The target is a methyltransferase type 11 domain-containing protein from Pseudomonadota, and the sequence used here may be one domain of it. Its binding site spans a helical surface and the neighbouring loops and strands, and is approached by a 77-residue helical minibinder. All structures and binding outcomes are computed, and none has been measured.

Target sequence: MDQDYDLDAAYEIDGPEDARKLYGQWAETYDDSFGSDWGYIAPREIARIYREEANGNEPVLDIGAGTGLLAEHLNGMTLDAIDITPEMLEVAARKGLYRTRIVGDLLAPLALEENSYGGVISCGTFTHGHVGPDCFAELLRVTWPGALFVCGTIPAVLDGAGFGSALAKLVAEGRITPVSFREIGIYDKDHHDHSADKGLVMVFRTL

Starting binder: MKTFDELLEQAGGFSDEQREEMEEGREAFFNNPSPETEDAFETVRDIVEENPDDPEVKRRAILQFIEYLKFKIRLKR

Modelled complex:
Amino acid sequence: MDQDYDLDAAYEIDGPEDARKLYGQWAETYDDSFGSDWGYIAPREIARIYREEANGNEPVLDIGAGTGLLAEHLNGMTLDAIDITPEMLEVAARKGLYRTRIVGDLLAPLALEENSYGGVISCGTFTHGHVGPDCFAELLRVTWPGALFVCGTIPAVLDGAGFGSALAKLVAEGRITPVSFREIGIYDKDHHDHSADKGLVMVFRTL
Amino acid sequence: MKTFDELLEQAGGFSDEQREEMEEGREAFFNNPSPETEDAFETVRDIVEENPDDPEVKRRAILQFIEYLKFKIRLKR
């Protein structure tokens, strides 16, 4: 029996293995319950920023792609997906929006060639218990110079996962442009405990 | 060990617009202490100290830290 998505449980996720177990259970109902019933607009907002900033930044790697909610808003772009949860990618596959789907752990070396992507997009990946900035080393390797990064996060993770230190190092070293932070709404419905929550989007390019 | 204000003096070369951003960041830094902000500050201090002859590295590190601090104020909501 499929389990319904539990937003409160998602906010309490502790680490990649916990995330894999819970999202594996939720994969079949995720879009209907979380995407529609909860008014989840962050994918649309992040995709809008990517389209506004992009200048030939394809192929795009959707990191932590899940069921592919971001891809629904990136019509016409060449997209690849990577996610640690195979069940989520199986749902994404039924949408037919990705060139390639890869089961992988962003905190490990990626089975991807260097200089393969013109950009990286993410929604729901830099969040509680999932992924922090340690993944950037591999993501910089697999992208070409001038690649666009448009990566969603939330205020608590930006602070608690060490992004202040990590971004300062990358910018100082000349590995990336200065990071612009954009505030977005996460939800457009106001009938649940998280409806007023704010998201942040990190926007930068590789150098 | 350098203070935040001493780091700003070491880098130099900031535009008037950047100095306004720095004042906002200074306010955020001193009014909103946290272990995470202190860790990020220590990282930037180390970068500045390790690159005494590279003003661009120092400026980039400081300005990115200021941008981070500005959004930390928004996180208080």

Every residue mentioned with a number above 77 belongs to the target, and the others belong to the binder. On the binder's helix 3, E36 lies against the like-charged D159, A40 rests on G164, T43 hydrogen-bonds to S165, and I47 meets K169 and A172. On helix 4, V57 touches A172, while R60 and Q64 hydrogen-bond to the target's backbone. Further along, Y68 and K72 engage D159, E67 and F71 lie against F181, and L75 covers P155 and L200. Each mutant is made from, and compared with, the running best, which is initially this design.

R60Y probably leaves the binder holding the target far less tightly, according to the prediction. R60 lies against V171 and A172 and hydrogen-bonds to the backbone of both, whereas tyrosine turns to P178 and makes neither bond. Arginine is well suited to donating hydrogen bonds to carbonyls near the end of a helix, and losing this anchor is the likely cost. R60 is retained.

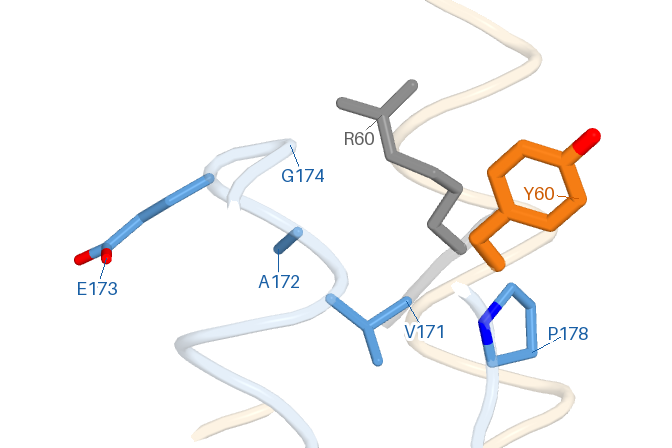
R60Y is shown beside target residues V171, A172 and P178, with the old side chain in gray, the new one in orange and the target's residues in blue. The close-ups each come from a single predicted structure, whose polar contacts are dashed; the text follows the consensus of the predictions, so the two can differ.

F71L/K72L/L75D leaves the design a weaker predicted binder and is discarded. L71 reaches L158 and L200 as well as F181, but L72 cannot keep the lysine's salt bridge to D159, and D75 loses the leucine's contact with L200. The missing charge pair and an acid placed at a largely nonpolar spot may outweigh any gain at position 71.

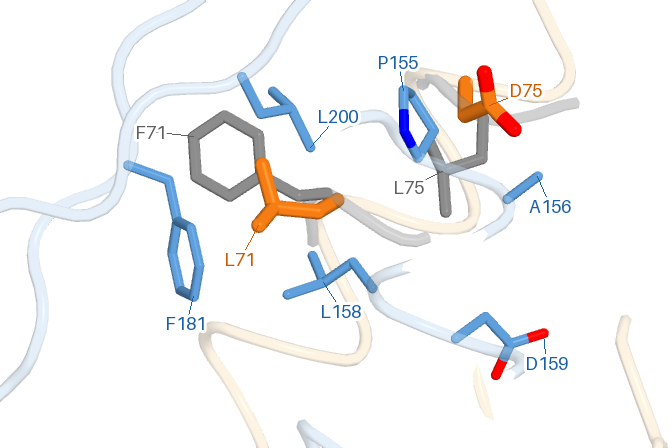
L75D and F71L are shown with target residues P155, L158, D159, F181 and L200.

Bearing the F71V substitution, the binder is predicted to bind more strongly, and this mutant becomes the running best. Phenylalanine contacts only F181, while valine touches both F181 and L200. A compact, branched side chain seems to fit this hydrophobic patch on the strands better than a large ring does.

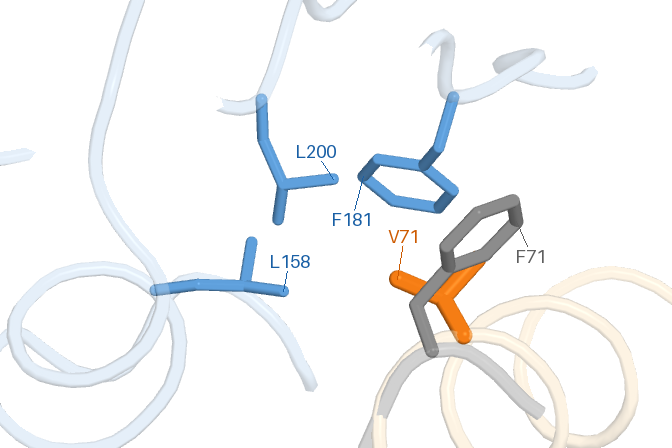
F71V is shown with target residues L158, F181 and L200.

The modelled interaction of the T43L/V57A/E67K mutant loses much strength against the running best. L43 still touches S165 but has no hydroxyl with which to bond to it, A57 scarcely reaches A172, and K67 only grazes F181, against which the glutamate rested. The A40 contact with G164 and the I47 contact with A172 also disappear. The loosening is widespread, so no single substitution can be blamed, and none is kept.

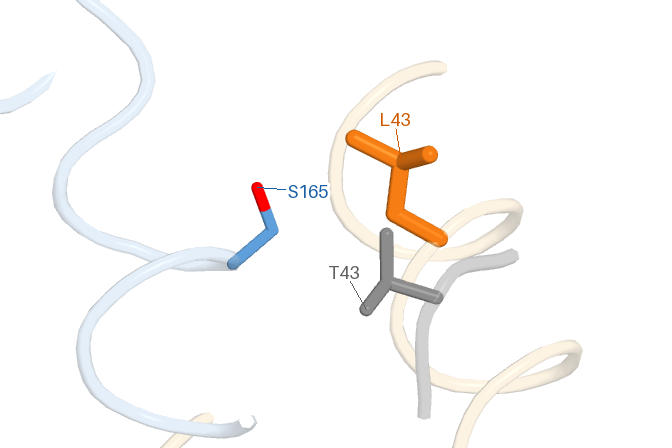
T43L is shown beside target residue S165.

Introducing D39F/E67T/K70R raises the predicted affinity, and all three substitutions are carried forward. F39 settles against S165, which the aspartate hardly reached. T67 preserves the contact with F181, and position 70 makes no lasting contact as either lysine or arginine. The added packing and an uncharged neighbour for the F181 ring are both plausible benefits, although their effects are not separated here.

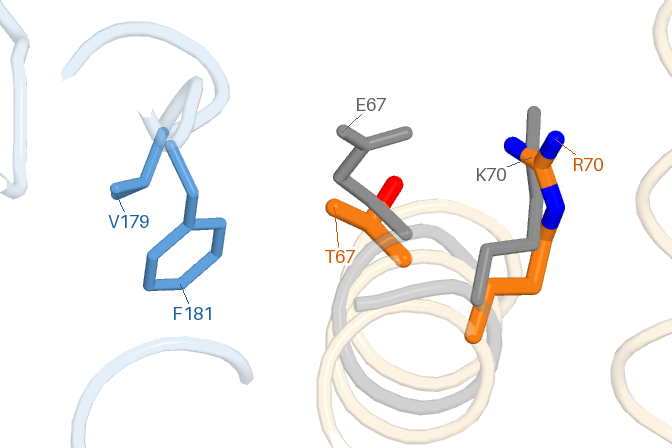
E67T and K70R are shown with target residues V179 and F181.

E36L/T37S/Y68H is expected to leave the binder attached far less tightly, and is rejected. L36 removes a negative charge beside D159 and also touches G160, while position 37 stays at the margin. H68 keeps the tyrosine's packing against L158 and G164 but loses its hydrogen bond to D159. That bond, perhaps beyond the reach of the shorter ring, is the most visible loss.

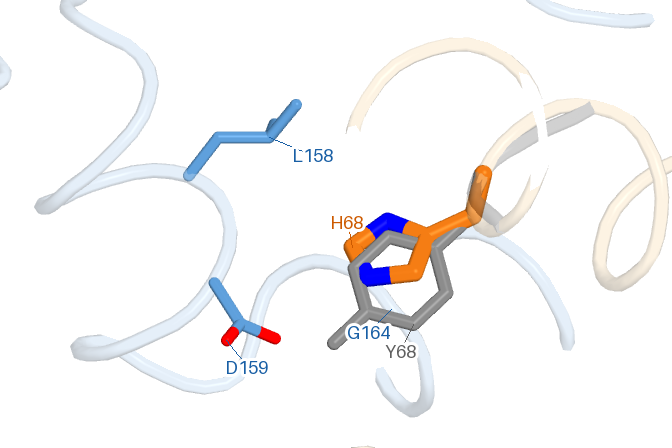
Y68H is shown with target residues L158, D159 and G164.

F30G/A40L/T67E leaves the design an about equally good binder in the prediction, so the running best stands. Position 30 has no stable contact with the target, L40 lies on G164 and S165 as alanine does, and E67 meets F181 as threonine does. Unless opposing effects cancel, positions 40 and 67 have some latitude, which cautions against crediting the earlier gain to T67 alone.

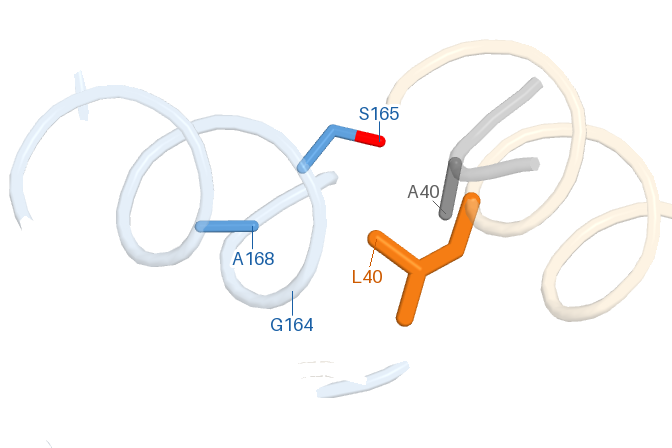
A40L is shown with target residues G164, S165 and A168.

Bearing E36V/I47L/Q64F, the binder is predicted to bind far less strongly, and the mutant is dropped. It cannot be placed reliably on the target, so only the former contacts offer clues. E36 and I47 lie against the helical surface, while Q64 fits among L167, A168, V171 and V179 and hydrogen-bonds to the V179 backbone. Phenylalanine is bulkier and cannot make that bond, which makes Q64F a reasonable suspect.

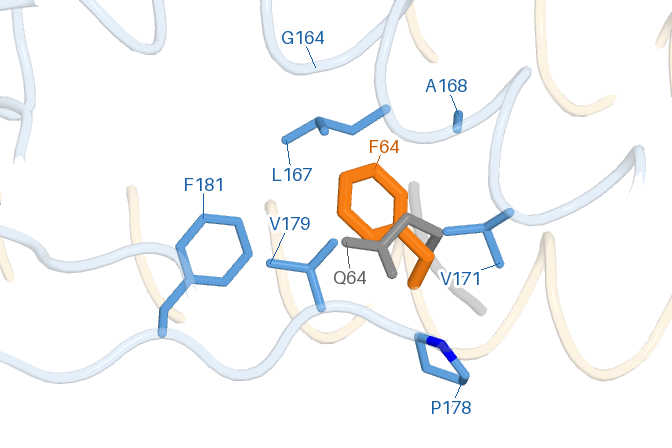
Q64F is shown with target residues L167, A168, V171 and V179.

The computed interaction of E36K/T43I/V71R falls far below that of the running best, again without a trustworthy binding geometry. A lysine near D159 might seem attractive, but it arrives with two potentially costly changes. Isoleucine removes the hydroxyl that bonds to S165, and arginine brings a long, charged side chain to where valine meets F181 and L200. None of the three is retained.

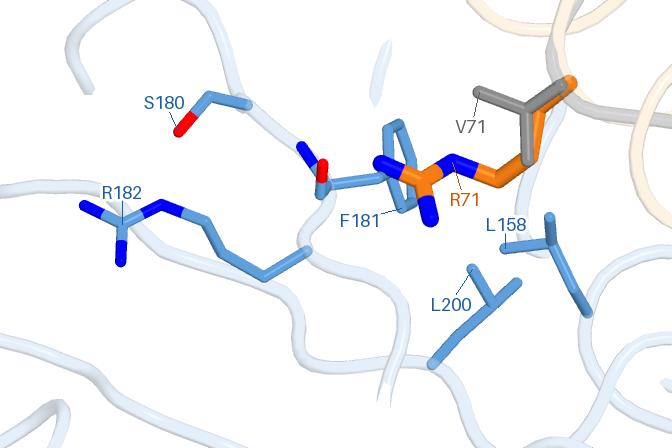
V71R, laid onto the earlier design's pose, is shown with target residues L158, F181 and L200.

Introducing A40I/I47V/V71P sharply lowers the predicted affinity and leaves the binder's placement uncertain, so the running best is unchanged. Proline lacks a backbone amide hydrogen and may distort helix 4 where it meets F181 and L200. A branched isoleucine could also crowd G164 and S165, and valine shortens the side chain that reaches K169 and A172.

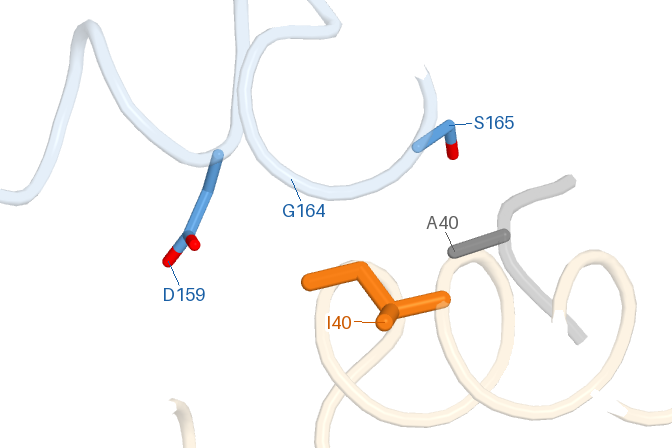
A40I is shown with target residues D159, G164 and S165.

L75H probably leaves the binder holding the target about as tightly, as modelled, and is not adopted. Histidine keeps the leucine's contacts with P155, E183 and L200 and adds a hydrogen bond to E183, while Y68 loses touch with L158. The position appears to accept a polar ring, but an extra hydrogen bond does not guarantee a net gain.

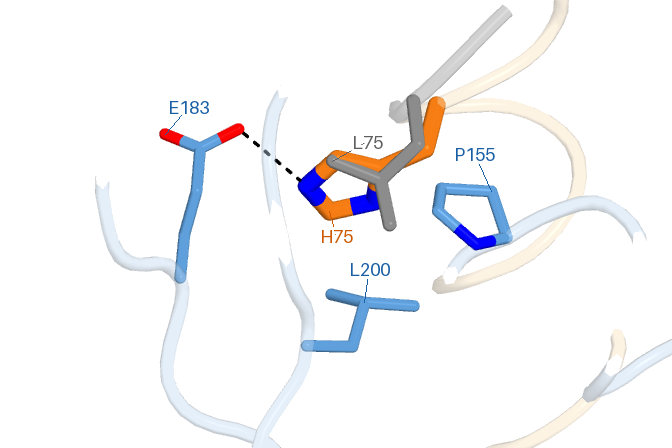
L75H is shown with target residues P155, E183 and L200.

V57R/A61Q/L75I leaves the design a much weaker predicted binder and is set aside. No dependable arrangement of the complex emerges. In the running best, V57 rests on A172 and A61 lies just short of A168 and A172, so longer polar side chains may obstruct the approach of the two helices. The altered branching at position 75 could also contribute.

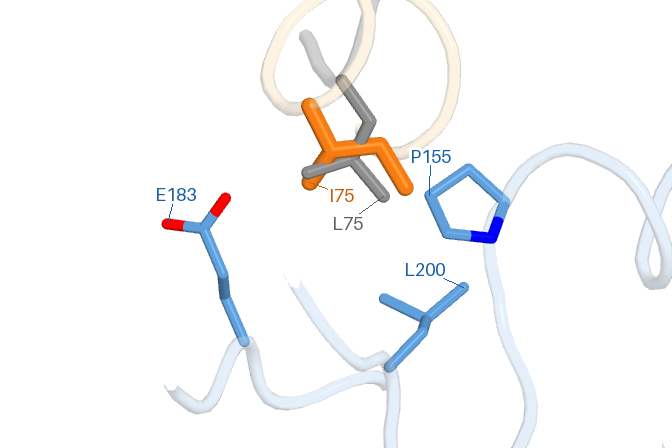
L75I is shown with target residues P155, E183 and L200.

Bearing S34K/T67M/Y68Q, the binder is expected to bind far less strongly, and these substitutions are not kept. K34 loses the serine's faint contact with D159, while M67 remains against F181. Q68 bonds to the G164 backbone and touches F181, but gives up the tyrosine's bond to D159 and its packing on L158. The contacts of A40 with G164 and of Q64 with L167 also lapse. As with histidine, the result suggests that another polar residue does not readily stand in for Y68.

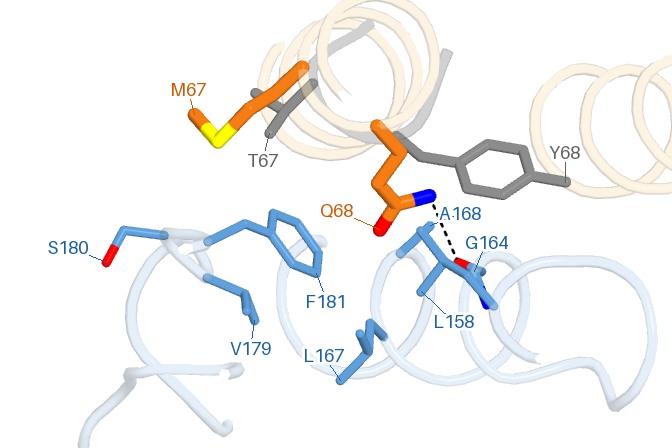
Y68Q and T67M are shown with target residues L158, G164, L167 and F181.

The interaction made by S34N/E36D/I47T loses considerable predicted strength against the running best, which stays in place. Little changes near D159, where N34 remains peripheral and D36 keeps the like-charge contact. T47, however, hardly reaches K169 and A172, and both the T43 bond to S165 and the Q64 contact with L167 vanish. Replacing isoleucine with a smaller, polar residue plausibly removes support from helix 3.

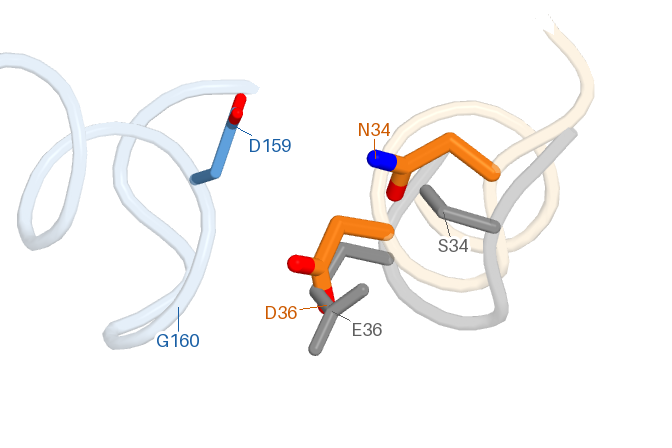
E36D and S34N are shown with target residues D159 and G160.

Introducing K2L/E23K/L75Y raises the computed affinity, and this mutant becomes the running best. Y75 retains the contacts with P155, E183 and L200 and hydrogen-bonds to E183, although the T43 bond to S165 and the Y68 contact with L158 are lost. Because histidine also bonds to E183 without a gain, any advantage of tyrosine may lie in its larger ring or its bonding geometry. Positions 2 and 23 make no persistent contact before or after, but indirect contributions cannot be excluded.

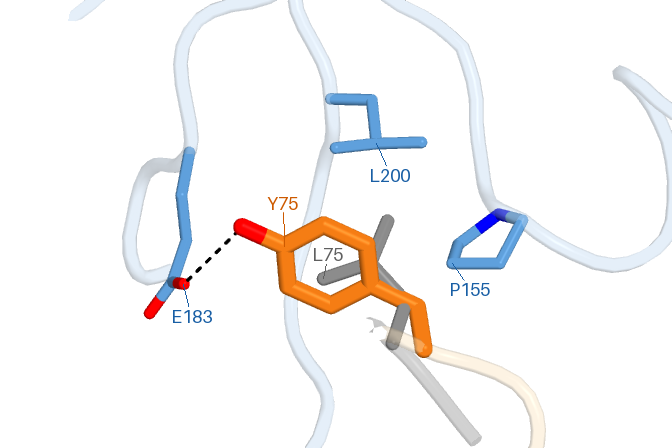
L75Y is shown with target residues P155, E183 and L200.

Y68G is predicted to leave the binder holding the target less tightly, so tyrosine stays. Glycine gives up both the hydrogen bond to D159 and the packing against D159 and G164, and it may also make the helix less stable. This single substitution supports the role for Y68 that the combined mutants could only suggest.

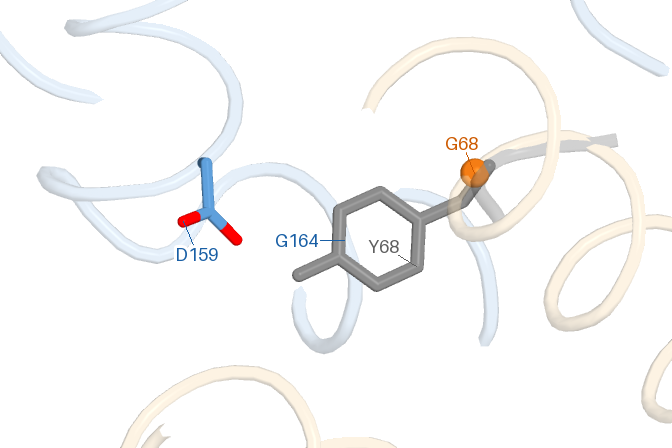
Y68G is shown with target residues D159 and G164.

E36D/R60Y/A61N leaves the design a far weaker binder in the prediction and is discarded. The binder shifts, and new hydrogen bonds join D36 to G164 and S165, N61 to the A172 backbone, and S34 to D159. Yet Y60 again lacks the arginine's backbone bonds, F39 and T43 leave S165, and I47 leaves K169. The new polar contacts apparently cannot repay these losses, consistent with the effect of R60Y alone.

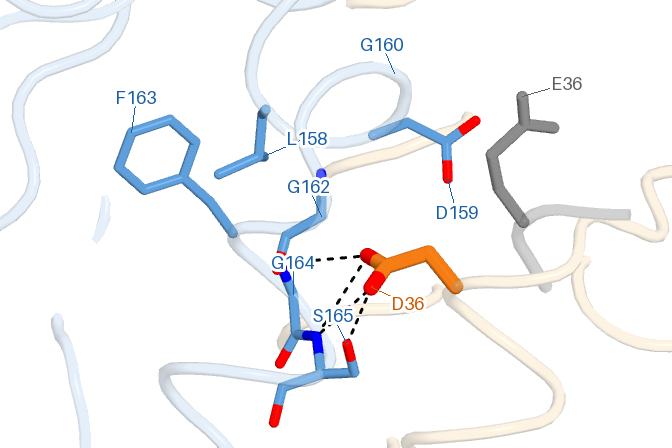
E36D is shown with target residues D159, G162, G164 and S165.

The best design overall carries K2L/E23K/D39F/E67T/K70R/F71V/L75Y. It is predicted to bind far more strongly than the starting binder, and its interface is modelled with confidence.

Final binder: MLTFDELLEQAGGFSDEQREEMKEGREAFFNNPSPETEFAFETVRDIVEENPDDPEVKRRAILQFITYLRVKIRYKR

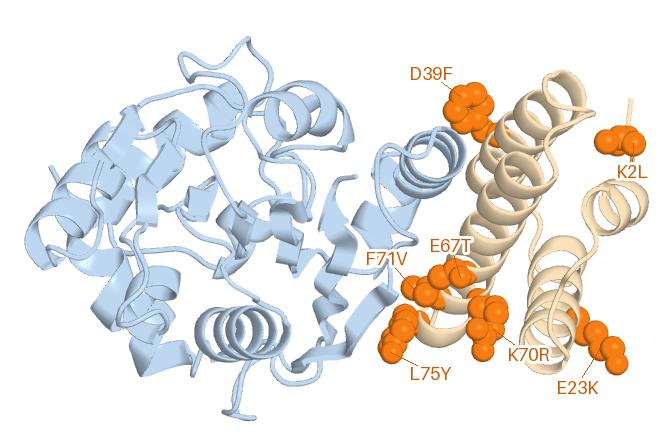
The whole final complex is shown with the target in pale blue, the binder in pale orange and the side chains that differ from the start as orange spheres.

The predictions favor a binder whose helix 4 supplies well-placed polar anchors: arginine at 60 for the backbone of V171 and A172, glutamine at 64 for the backbone of V179, and tyrosine at 68 with lysine at 72 for D159. Over the target's strands, they favor a compact hydrophobic residue such as valine at 71 against F181, and tyrosine at 75 against P155, E183 and L200. On the helical surface, the preferred design places F39 and T43 against S165, and I47 and V57 around A172, although this evidence, like that for Q64, K72 and Y75, comes from combined substitutions. Positions 40 and 67 appear more tolerant. The predictions argue against replacing the anchors, shortening the side chains at 47 and 57, crowding A172 with long polar residues, putting charge at 71 or 75, and placing proline in helix 4.